The target was a PAAR motif-containing protein from Enterobacteriaceae.

Target sequence: MKQYSNELTPEMLAAFDESPFTAEQLAGMNDEARSLIEKQNAYNLAHPVTAAYLIATEGSLTRNGGKVFSEYNGRQIKLDDGTVLNVSRVGDEVRYPDGTSAKITNGAGNTPVESIALVGSSLDNGDEIISCPQNAGRRVVRAGESLPENFLK

Starting minibinder sequence: MTLIELISIVGAKYPSAIDLFNSGGRASLPDALENIAYLLDKDDPEDRKLAEELRKKAEELAKGQ

The two are predicted to dock like this:
């Protein structure tokens, strides 16, 4: 399974500011909907992307050779080939070839809707998640954003 | 529910919702909506309902576009 990292290229940075809507889709929207999209685009241009963290899933890998195991928890990511992966959370297990294990200790922060682990999350043994098998979902951070106090901490 | 209403609700749960849809400029909008539907917490009734609406909208866009 291919592994992806948090690398930010100039091409990716430019793509984050592109509209996800085609010209046909925009033309089909009423004026109010179009205005909301224009407002969001203006915000994004004024607040450049400063970091992007892939959402960790089962099958994510760690710096010291661990592999993340995550059970179904209601949240998943679907790959282009139809494979569905469970999203990882703080507290999920990482297993090593020598039979030892560790737990994920941080992620996207304590919010009402998120306890998601990220590529870049730490483990209780000092290890770190460095890659995941999906490239569809990210937590993107923009300049001026107020992050949760425990974001990756 | 309209596409913009769906995006607004997702944005409230994921502060970078437009970036989720954009996914680095590589996913089509129907695929991005389906991915978000999978990401929502299907053990939460409100998220499950939202995921169903997102999936319906993704299907409409894939067929009618």
């Amino acid at each position: 399974m291919k592994q992806y990292s948090n690398e930010l290229t100039p091409e990716m940075l430019a793509a984050f500011d592109e509209s996800p809507f085609t010209a046909e889709q925009l033309a089909g929207m009423n004026d109010e909907a179009r205005s909301l999209i224009e407002k969001q685009n203006a915000y994004n241009l004024a607040h450049p992307v400063t970091a992007a963290y892939l959402i960790a899933t089962e099958g994510s890998l760690t710096r010291n050779g661990g592999k993340v195991f995550s059970e179904y928890n209601g949240r998943q990511i679907k790959l282009d080939d139809g494979t569905v992966l469970n999203v990882s959370r703080v507290g999920d297990e990482v297993r090593y070839p020598d039979g030892t294990s560790a737990k994920i200790t941080n992620g996207a922060g304590n919010t009402p809707v998120e306890s998601i682990a990220l590529v870049g999350s730490s483990l209780d043994n000092g290890d770190e998640i460095i890659s995941c098998p999906q490239n569809a979902g990210r937590r993107v951070v923009r300049a001026g954003e107020s992050l949760p106090e425990n974001f990756l901490k | 529910m309209t596409l913009i209403e769906l995006i607004s609700i997702v944005g409230a749960k994921y502060p970078s919702a437009i970036d989720l849809f954009n996914s680095g400029g590589r996913a089509s909008l129907p695929d991005a909506l389906e991915n978000i539907a999978y990401l929502l917490d299907k053990d939460d009734p409100e998220d499950r309902k939202l995921a169903e609406e997102l999936r319906k909208k993704a299907e409409e866009l894939a067929k009618g576009q």

All structures and binding effects described here were computed, not measured, and remain predictions however plausible they seem.

## Mutant 1: I4N, Y38D

Binder I4, in helix 1, lay against target M29, A33 and I37. Binder Y38, in helix 3, contacted target Q76, K78 and V84 and shared a backbone hydrogen bond with Q76. With I4N and Y38D, the mutant came out behind in the prediction, and the starting design remained the incumbent. No reliable pose emerged, possibly because small polar side chains removed hydrophobic surface at two separate patches.

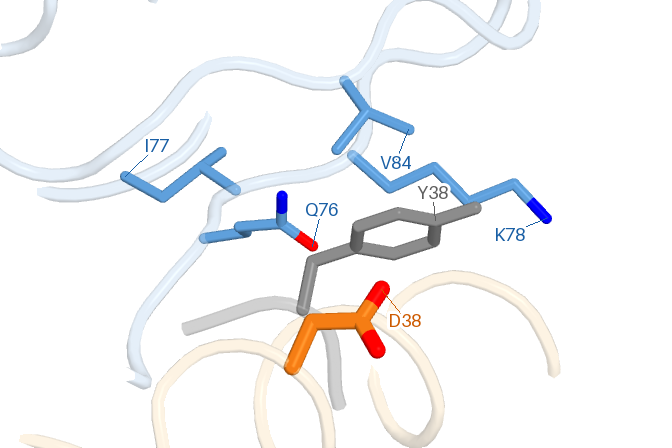
Y38D near target Q76, K78 and V84, with the old side chain gray, the new one orange and target residues blue. These views use one predicted model apiece and draw its polar contacts as dashes; some don't hold up in repeat predictions, and the text doesn't count them.

## Mutant 2: D43N

D43N neutralized a binder loop residue that only grazed target Y72, N73 and G74. It was predicted to boost binding greatly, and the mutant became the incumbent. Binder N43 formed a hydrogen bond to the backbone of target N73. The likely advantage was that an amide can donate such a bond, whereas a charged carboxylate can only accept one.

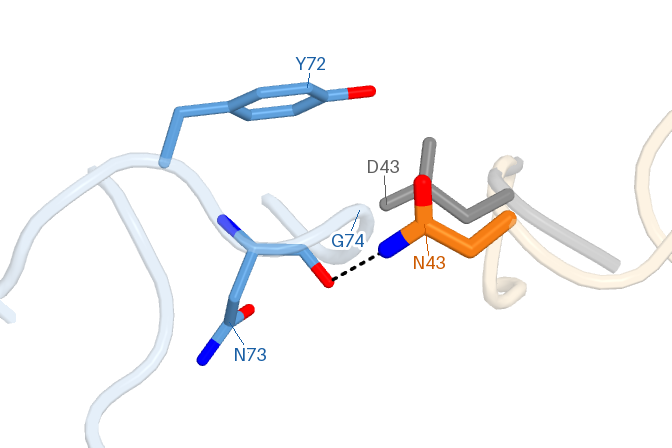
D43N beside target Y72, N73 and G74.

## Mutant 3: N22F, D41W

Aromatic rings replaced binder N22, in helix 2, and D41, in a loop. N22 had touched target F16 and hydrogen-bonded to the backbone of F16 and E18, while D41 had rested against target R75. The modelled interaction got much weaker, leaving no dependable structure. Lost hydrogen bonds or added bulk could have been responsible.

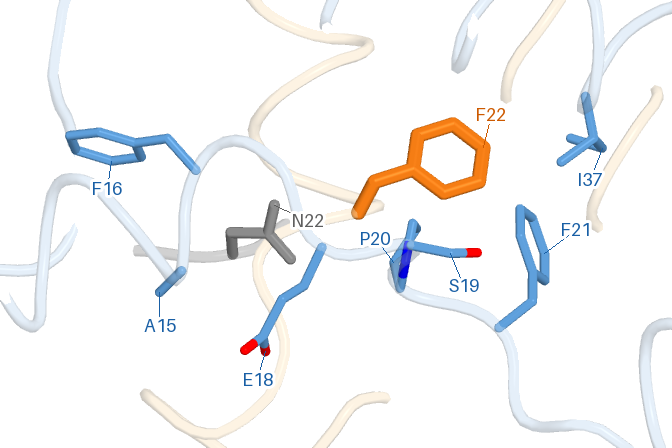
N22F overlaid on the incumbent's pose, near target F16, E18 and P20.

## Mutant 4: N22K, G24L, Y38D

These substitutions changed binder N22, bonded to target F16 and E18; loop residue G24, which skimmed target M12, A15, F16 and R138; and Y38, on the target's Q76 strand. The mutant came out far behind in the prediction and could not be placed with confidence. Crowding at position 24 may have compounded the loss of the amide and the ring.

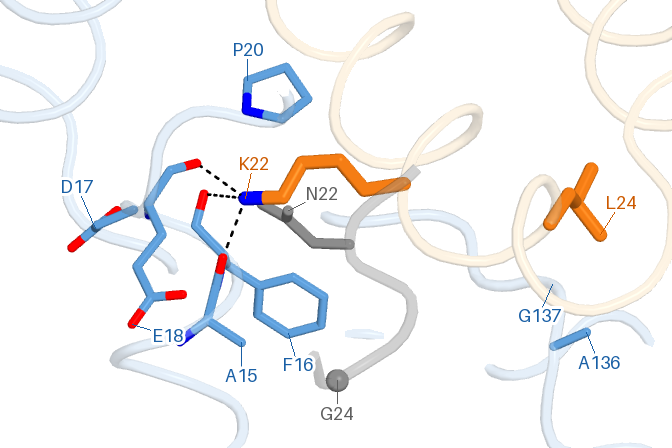
N22K and G24L near target F16, E18, A136 and G137.

## Mutant 5: K42N

K42N shortened a binder loop residue that lay against target G74 and hydrogen-bonded to its backbone through both main chain and side chain. This substitution alone was predicted to diminish binding sharply. No trustworthy pose was obtained, but asparagine was probably too short to reproduce lysine's contacts, and it also lacked the charge.

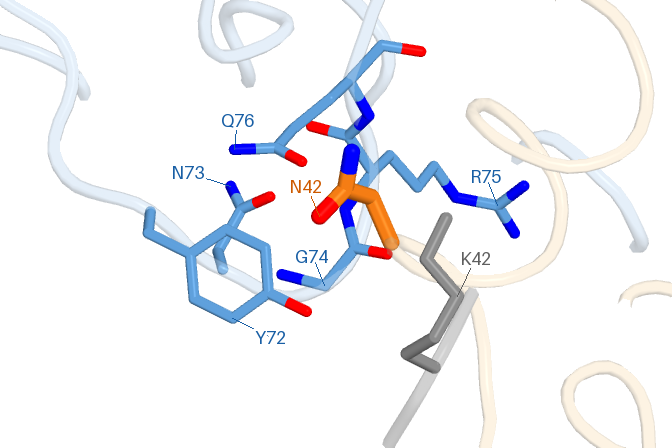
K42N overlaid on the incumbent's pose, near target Y72, G74 and R75.

## Mutant 6: N22R, Y38D, L39I

Binder L39, in helix 3, touched target I55 and made backbone hydrogen bonds with target R75 and Q76. L39I was combined with the adjacent Y38D and with N22R, facing target F16. The modelled interaction became far weaker, and its geometry was uncertain. Isoleucine branches close to the backbone and may have fitted poorly, although either accompanying substitution could also explain the result.

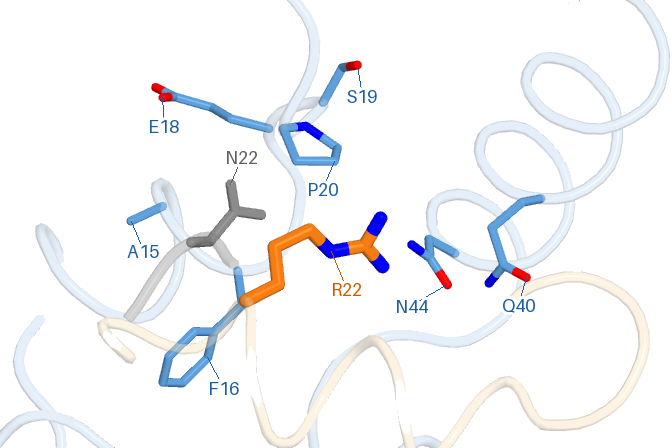
N22R near target F16, E18, Q40 and N44.

## Mutant 7: Y14V, L20N, L39E

This mutant replaced binder Y14, a loop residue hydrogen-bonded to target R75; L20, in helix 2 against target G137; and L39, against target I55. Together the substitutions were predicted to diminish binding greatly, and no clear pose resulted. One plausible cost was placing a charged glutamate in hydrophobic surroundings.

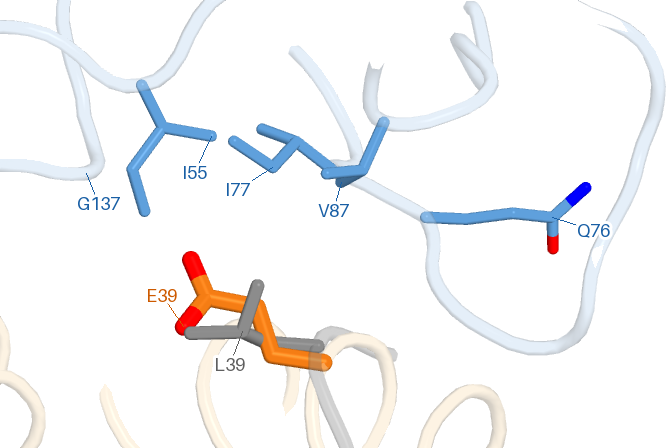
L39E overlaid on the incumbent's pose, near target I55, I77 and V87.

## Mutant 8: G24I, Y38D, L39V

G24I enlarged the binder glycine near target F16, while Y38D and L39V shrank the pair contacting target Q76, V84 and I55. In the prediction this combination fell far behind, without a credible arrangement of the chains. The shorter side chains may have left the target's strand poorly covered.

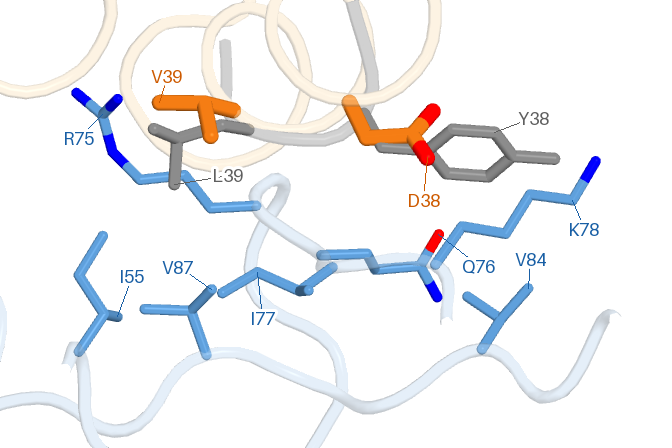
Y38D and L39V overlaid on the incumbent's pose, near target I55, Q76 and V84.

## Mutant 9: R26Y, N35D, Y38E

Binder loop residue R26 had brushed target N135, and N35, in helix 3, had brushed target K78 and A136. Both were replaced along with Y38, which covered target Q76, K78 and V84. The modelled interaction weakened greatly, and new contacts could not be assigned. Any attraction between the new acids and target K78 apparently failed to offset the losses, which included the tyrosine ring.

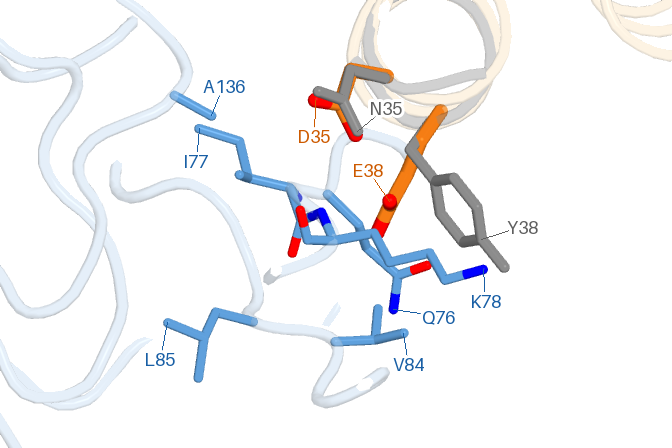
Y38E and N35D overlaid on the incumbent's pose, near target K78, V84 and A136.

## Mutant 10: R26A, L39F, L61I

L39F enlarged the binder side chain on target I55, R26A trimmed one near target N135, and L61I altered a helix 4 residue lacking persistent target contact. The mutant came out ahead in the prediction and became the incumbent.

Binder F39 kept leucine's contacts and also reached target V87 and I116, whereas A26 and I61 made no lasting contact. Binder L20 gained a backbone hydrogen bond with target R138, binder F21 moved from target P20 to I77 and A136, and binder S23 lost its bond to target A136. Fuller hydrophobic packing by F39 was a likely contributor, though it was not tested alone.

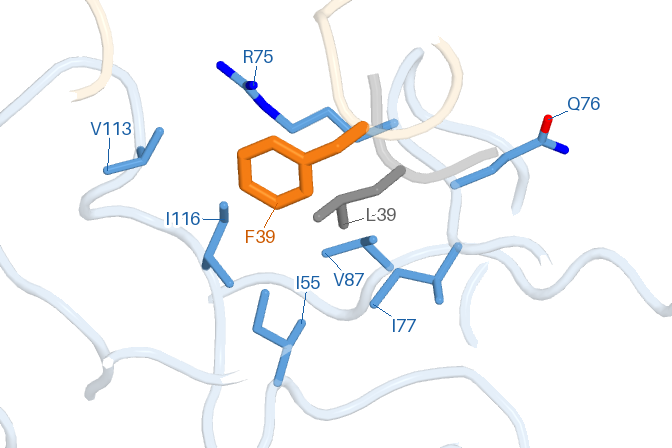
L39F among target I55, V87 and I116.

## Mutant 11: L29F, L40F

Phenylalanine replaced binder L29, in helix 3 against target F21, and loop residue L40, in marginal contact with target G74 and R75. The pair was predicted to diminish binding severely. No reliable pose was available to explain this, but one or both sites may have lacked room for a ring.

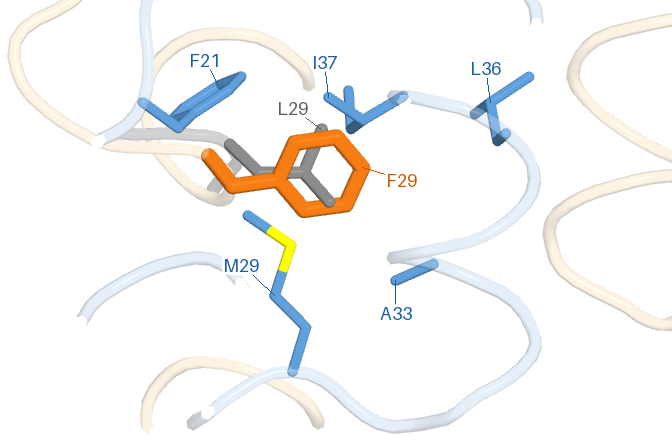
L29F overlaid on the incumbent's pose, near target F21, M29 and I37.

## Mutant 12: L20M, G24L, Y38D

Binder L20 now touched target I55 and R138 and shared a backbone bond with the latter. L20M was joined by G24L, near target N135, and Y38D, on the target's Q76 strand. The mutant came out far behind in the prediction, with its placement unresolved. G24L and Y38D had both appeared in weaker mutants, so little could be inferred about methionine.

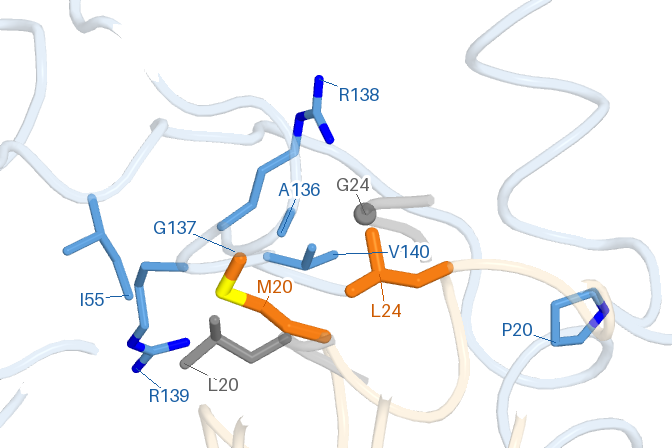
L20M and G24L overlaid on the incumbent's pose, near target I55, G137 and R138.

## Mutant 13: G24Y

G24Y put a large ring on the binder loop glycine that grazed target N135. The modelled interaction got much weaker, and no convincing complex formed. Tyrosine may have crowded the target or strained the loop, consistent with the results for mutants carrying leucine or isoleucine here.

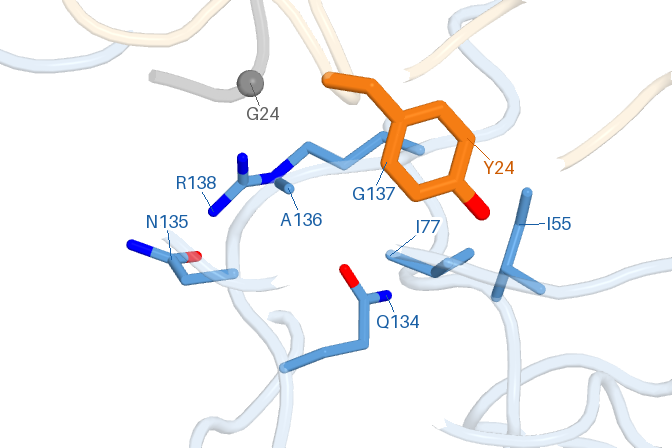
G24Y overlaid on the incumbent's pose, near target N135, A136 and G137.

## Mutant 14: L20W, S23W, N35Y

Large aromatics replaced binder L20, against target I55 and R138; S23, in helix 2 against target F16; and N35, lightly touching target Q76, K78 and A136. They were predicted to diminish binding greatly. The pose was uncertain, but their combined bulk could have kept the two surfaces from meeting.

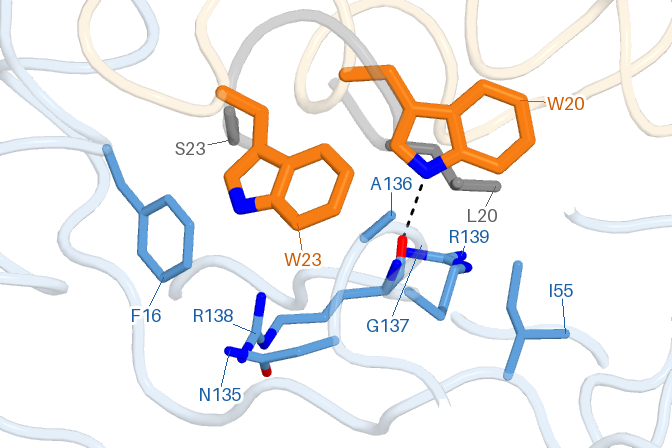
S23W and L20W near target F16, I55 and R138.

## Mutant 15: I4V, F21L, G24S

I4V shortened a binder residue now resting on target L36. F21L removed the binder ring contacting target I77, A136 and G137, and G24S added a small side chain near target N135. The modelled interaction got stronger, and all three were carried forward.

The binder shifted, with V4 and L21 both against target L36 and S24 skimming target A136. Binder S16 and D19 gained hydrogen bonds to target E114 and the V140 backbone, respectively, and binder K57 formed a salt bridge with target E32. Binder Y14, D19 and L20 lost their respective polar links to target R75, R142 and R138. The benefit may have come from this overall repositioning and could not be assigned to one substitution.

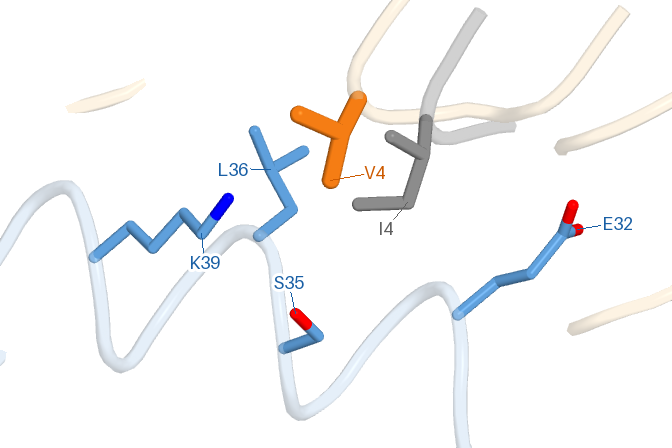
I4V near target E32, L36 and K39.

## Mutant 16: S24G, D41N

S24G restored the binder glycine near target A136. D41N neutralized a binder residue that touched target R75 and formed a salt bridge with target R89. The pair was predicted to boost binding, making this mutant the incumbent. Binder N41 stayed against R75 without the salt bridge, and G24 still only grazed A136. These contacts did not explain the gain, though both glycine and asparagine readily adopt loop conformations.

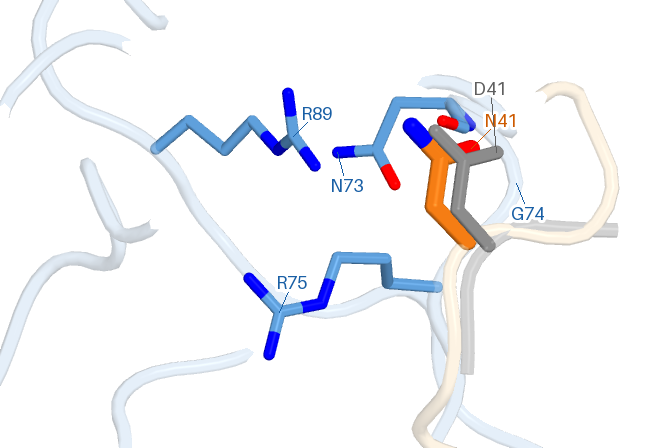
D41N near target G74, R75 and R89.

## Mutant 17: F39S

F39S removed the binder ring lying against target I55, R75 and V87. The mutant came out behind in the prediction. Serine kept the backbone bond to target R75 but lost the packing and the bond with target Q76. Binder Y38 also lost its bond with Q76, and K42 lost part of its hold on target G74, although binder S16, L21 and N41 gained contacts. The ring therefore seemed to help seat the surrounding segment.

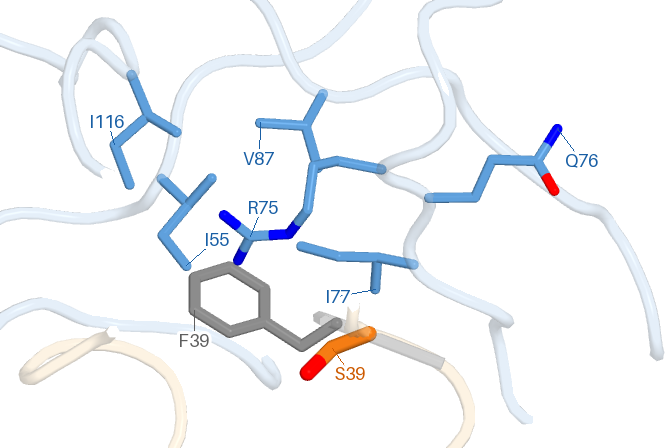
F39S among target I55, R75 and V87.

## Mutant 18: D19E, A26G, N43L

D19E lengthened a binder helix 2 residue that touched target R139 and V140 and bonded to the V140 backbone. A26G removed a methyl group near target F21, and N43L replaced the amide bonded to target N73. The modelled interaction became far weaker, with no dependable pose. Leucine's side chain cannot form a hydrogen bond, which was one probable cost.

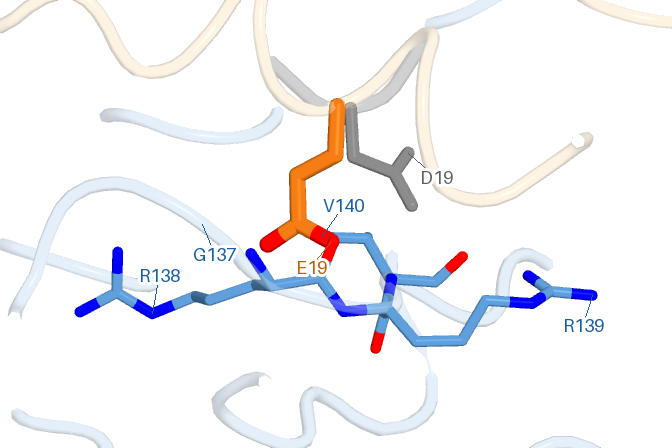
D19E overlaid on the incumbent's pose, near target R139 and V140.

## Mutant 19: L29K, E34K

Lysine replaced two binder helix 3 residues: L29, nestled among target F21, M29, A33 and I37, and E34, which just reached target K78. The substitutions were predicted to diminish binding greatly. Neither lysine held a target contact, and the binder shifted, with L3 leaving target E32 and A33 while V4 and I7 moved onto target F21. The hydrophobic patch probably disfavored a charge at position 29, although repulsion between binder K34 and target K78 may have contributed.

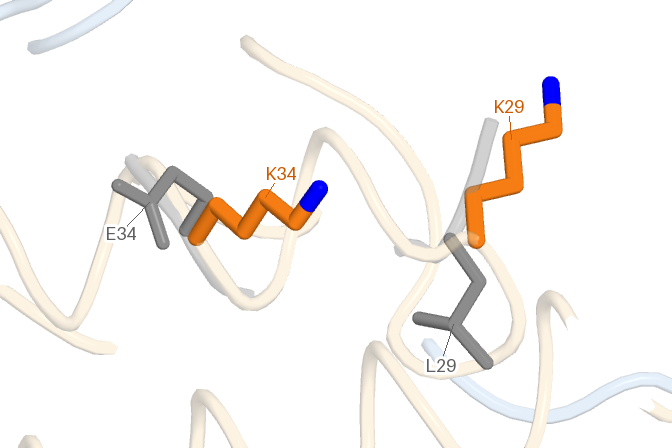
L29K and E34K, with the previous binder overlaid on the mutant's pose.

## Final design and target preferences

Mutant 16 was the best design overall and came out far ahead of the start in the prediction. It carried I4V, F21L, R26A, L39F, D41N, D43N and L61I, and its interface was modelled with confidence.

Final sequence: MTLVELISIVGAKYPSAIDLLNSGGAASLPDALENIAYFLNKNDPEDRKLAEELRKKAEEIAKGQ

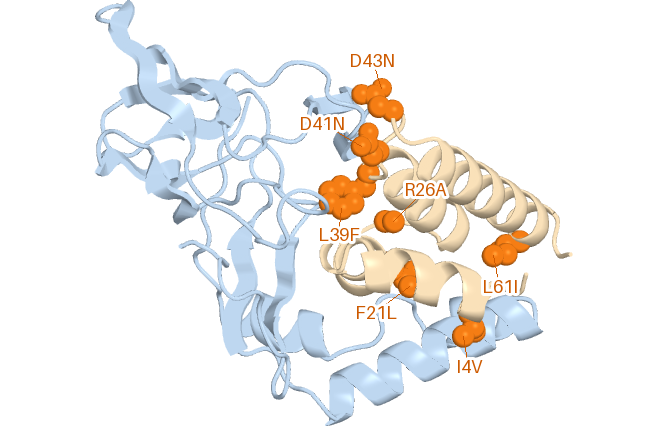
The final complex, with the target pale blue, the binder pale orange and side chains that differ from the start shown as orange spheres.

The predictions favored a binder whose residues 38 to 43 hydrogen-bonded along target N73 to Q76. Single substitutions supported a large hydrophobic residue at 39, facing target I55 and V87, lysine at 42 and asparagine at 43. Tyrosine at 38 and asparagine at 41 were also favored, but only on evidence from combined substitutions.

On the target's helical surface, the models favored aliphatic side chains, with binder L3, V4, I7 and L21 around target L36, and binder L29 against target F21, M29, A33 and I37. Binder S16, D19, N22 and K57 added polar links to target E114, V140, Q40 and E32, respectively.

The predictions argued most directly against a bulky residue at binder position 24, serine at 39 and asparagine at 42. Mutants with several substitutions also counted against acids at 38 or 39, a ring or charge at 29, larger residues at 22, and tryptophan at 20, 23 or 41.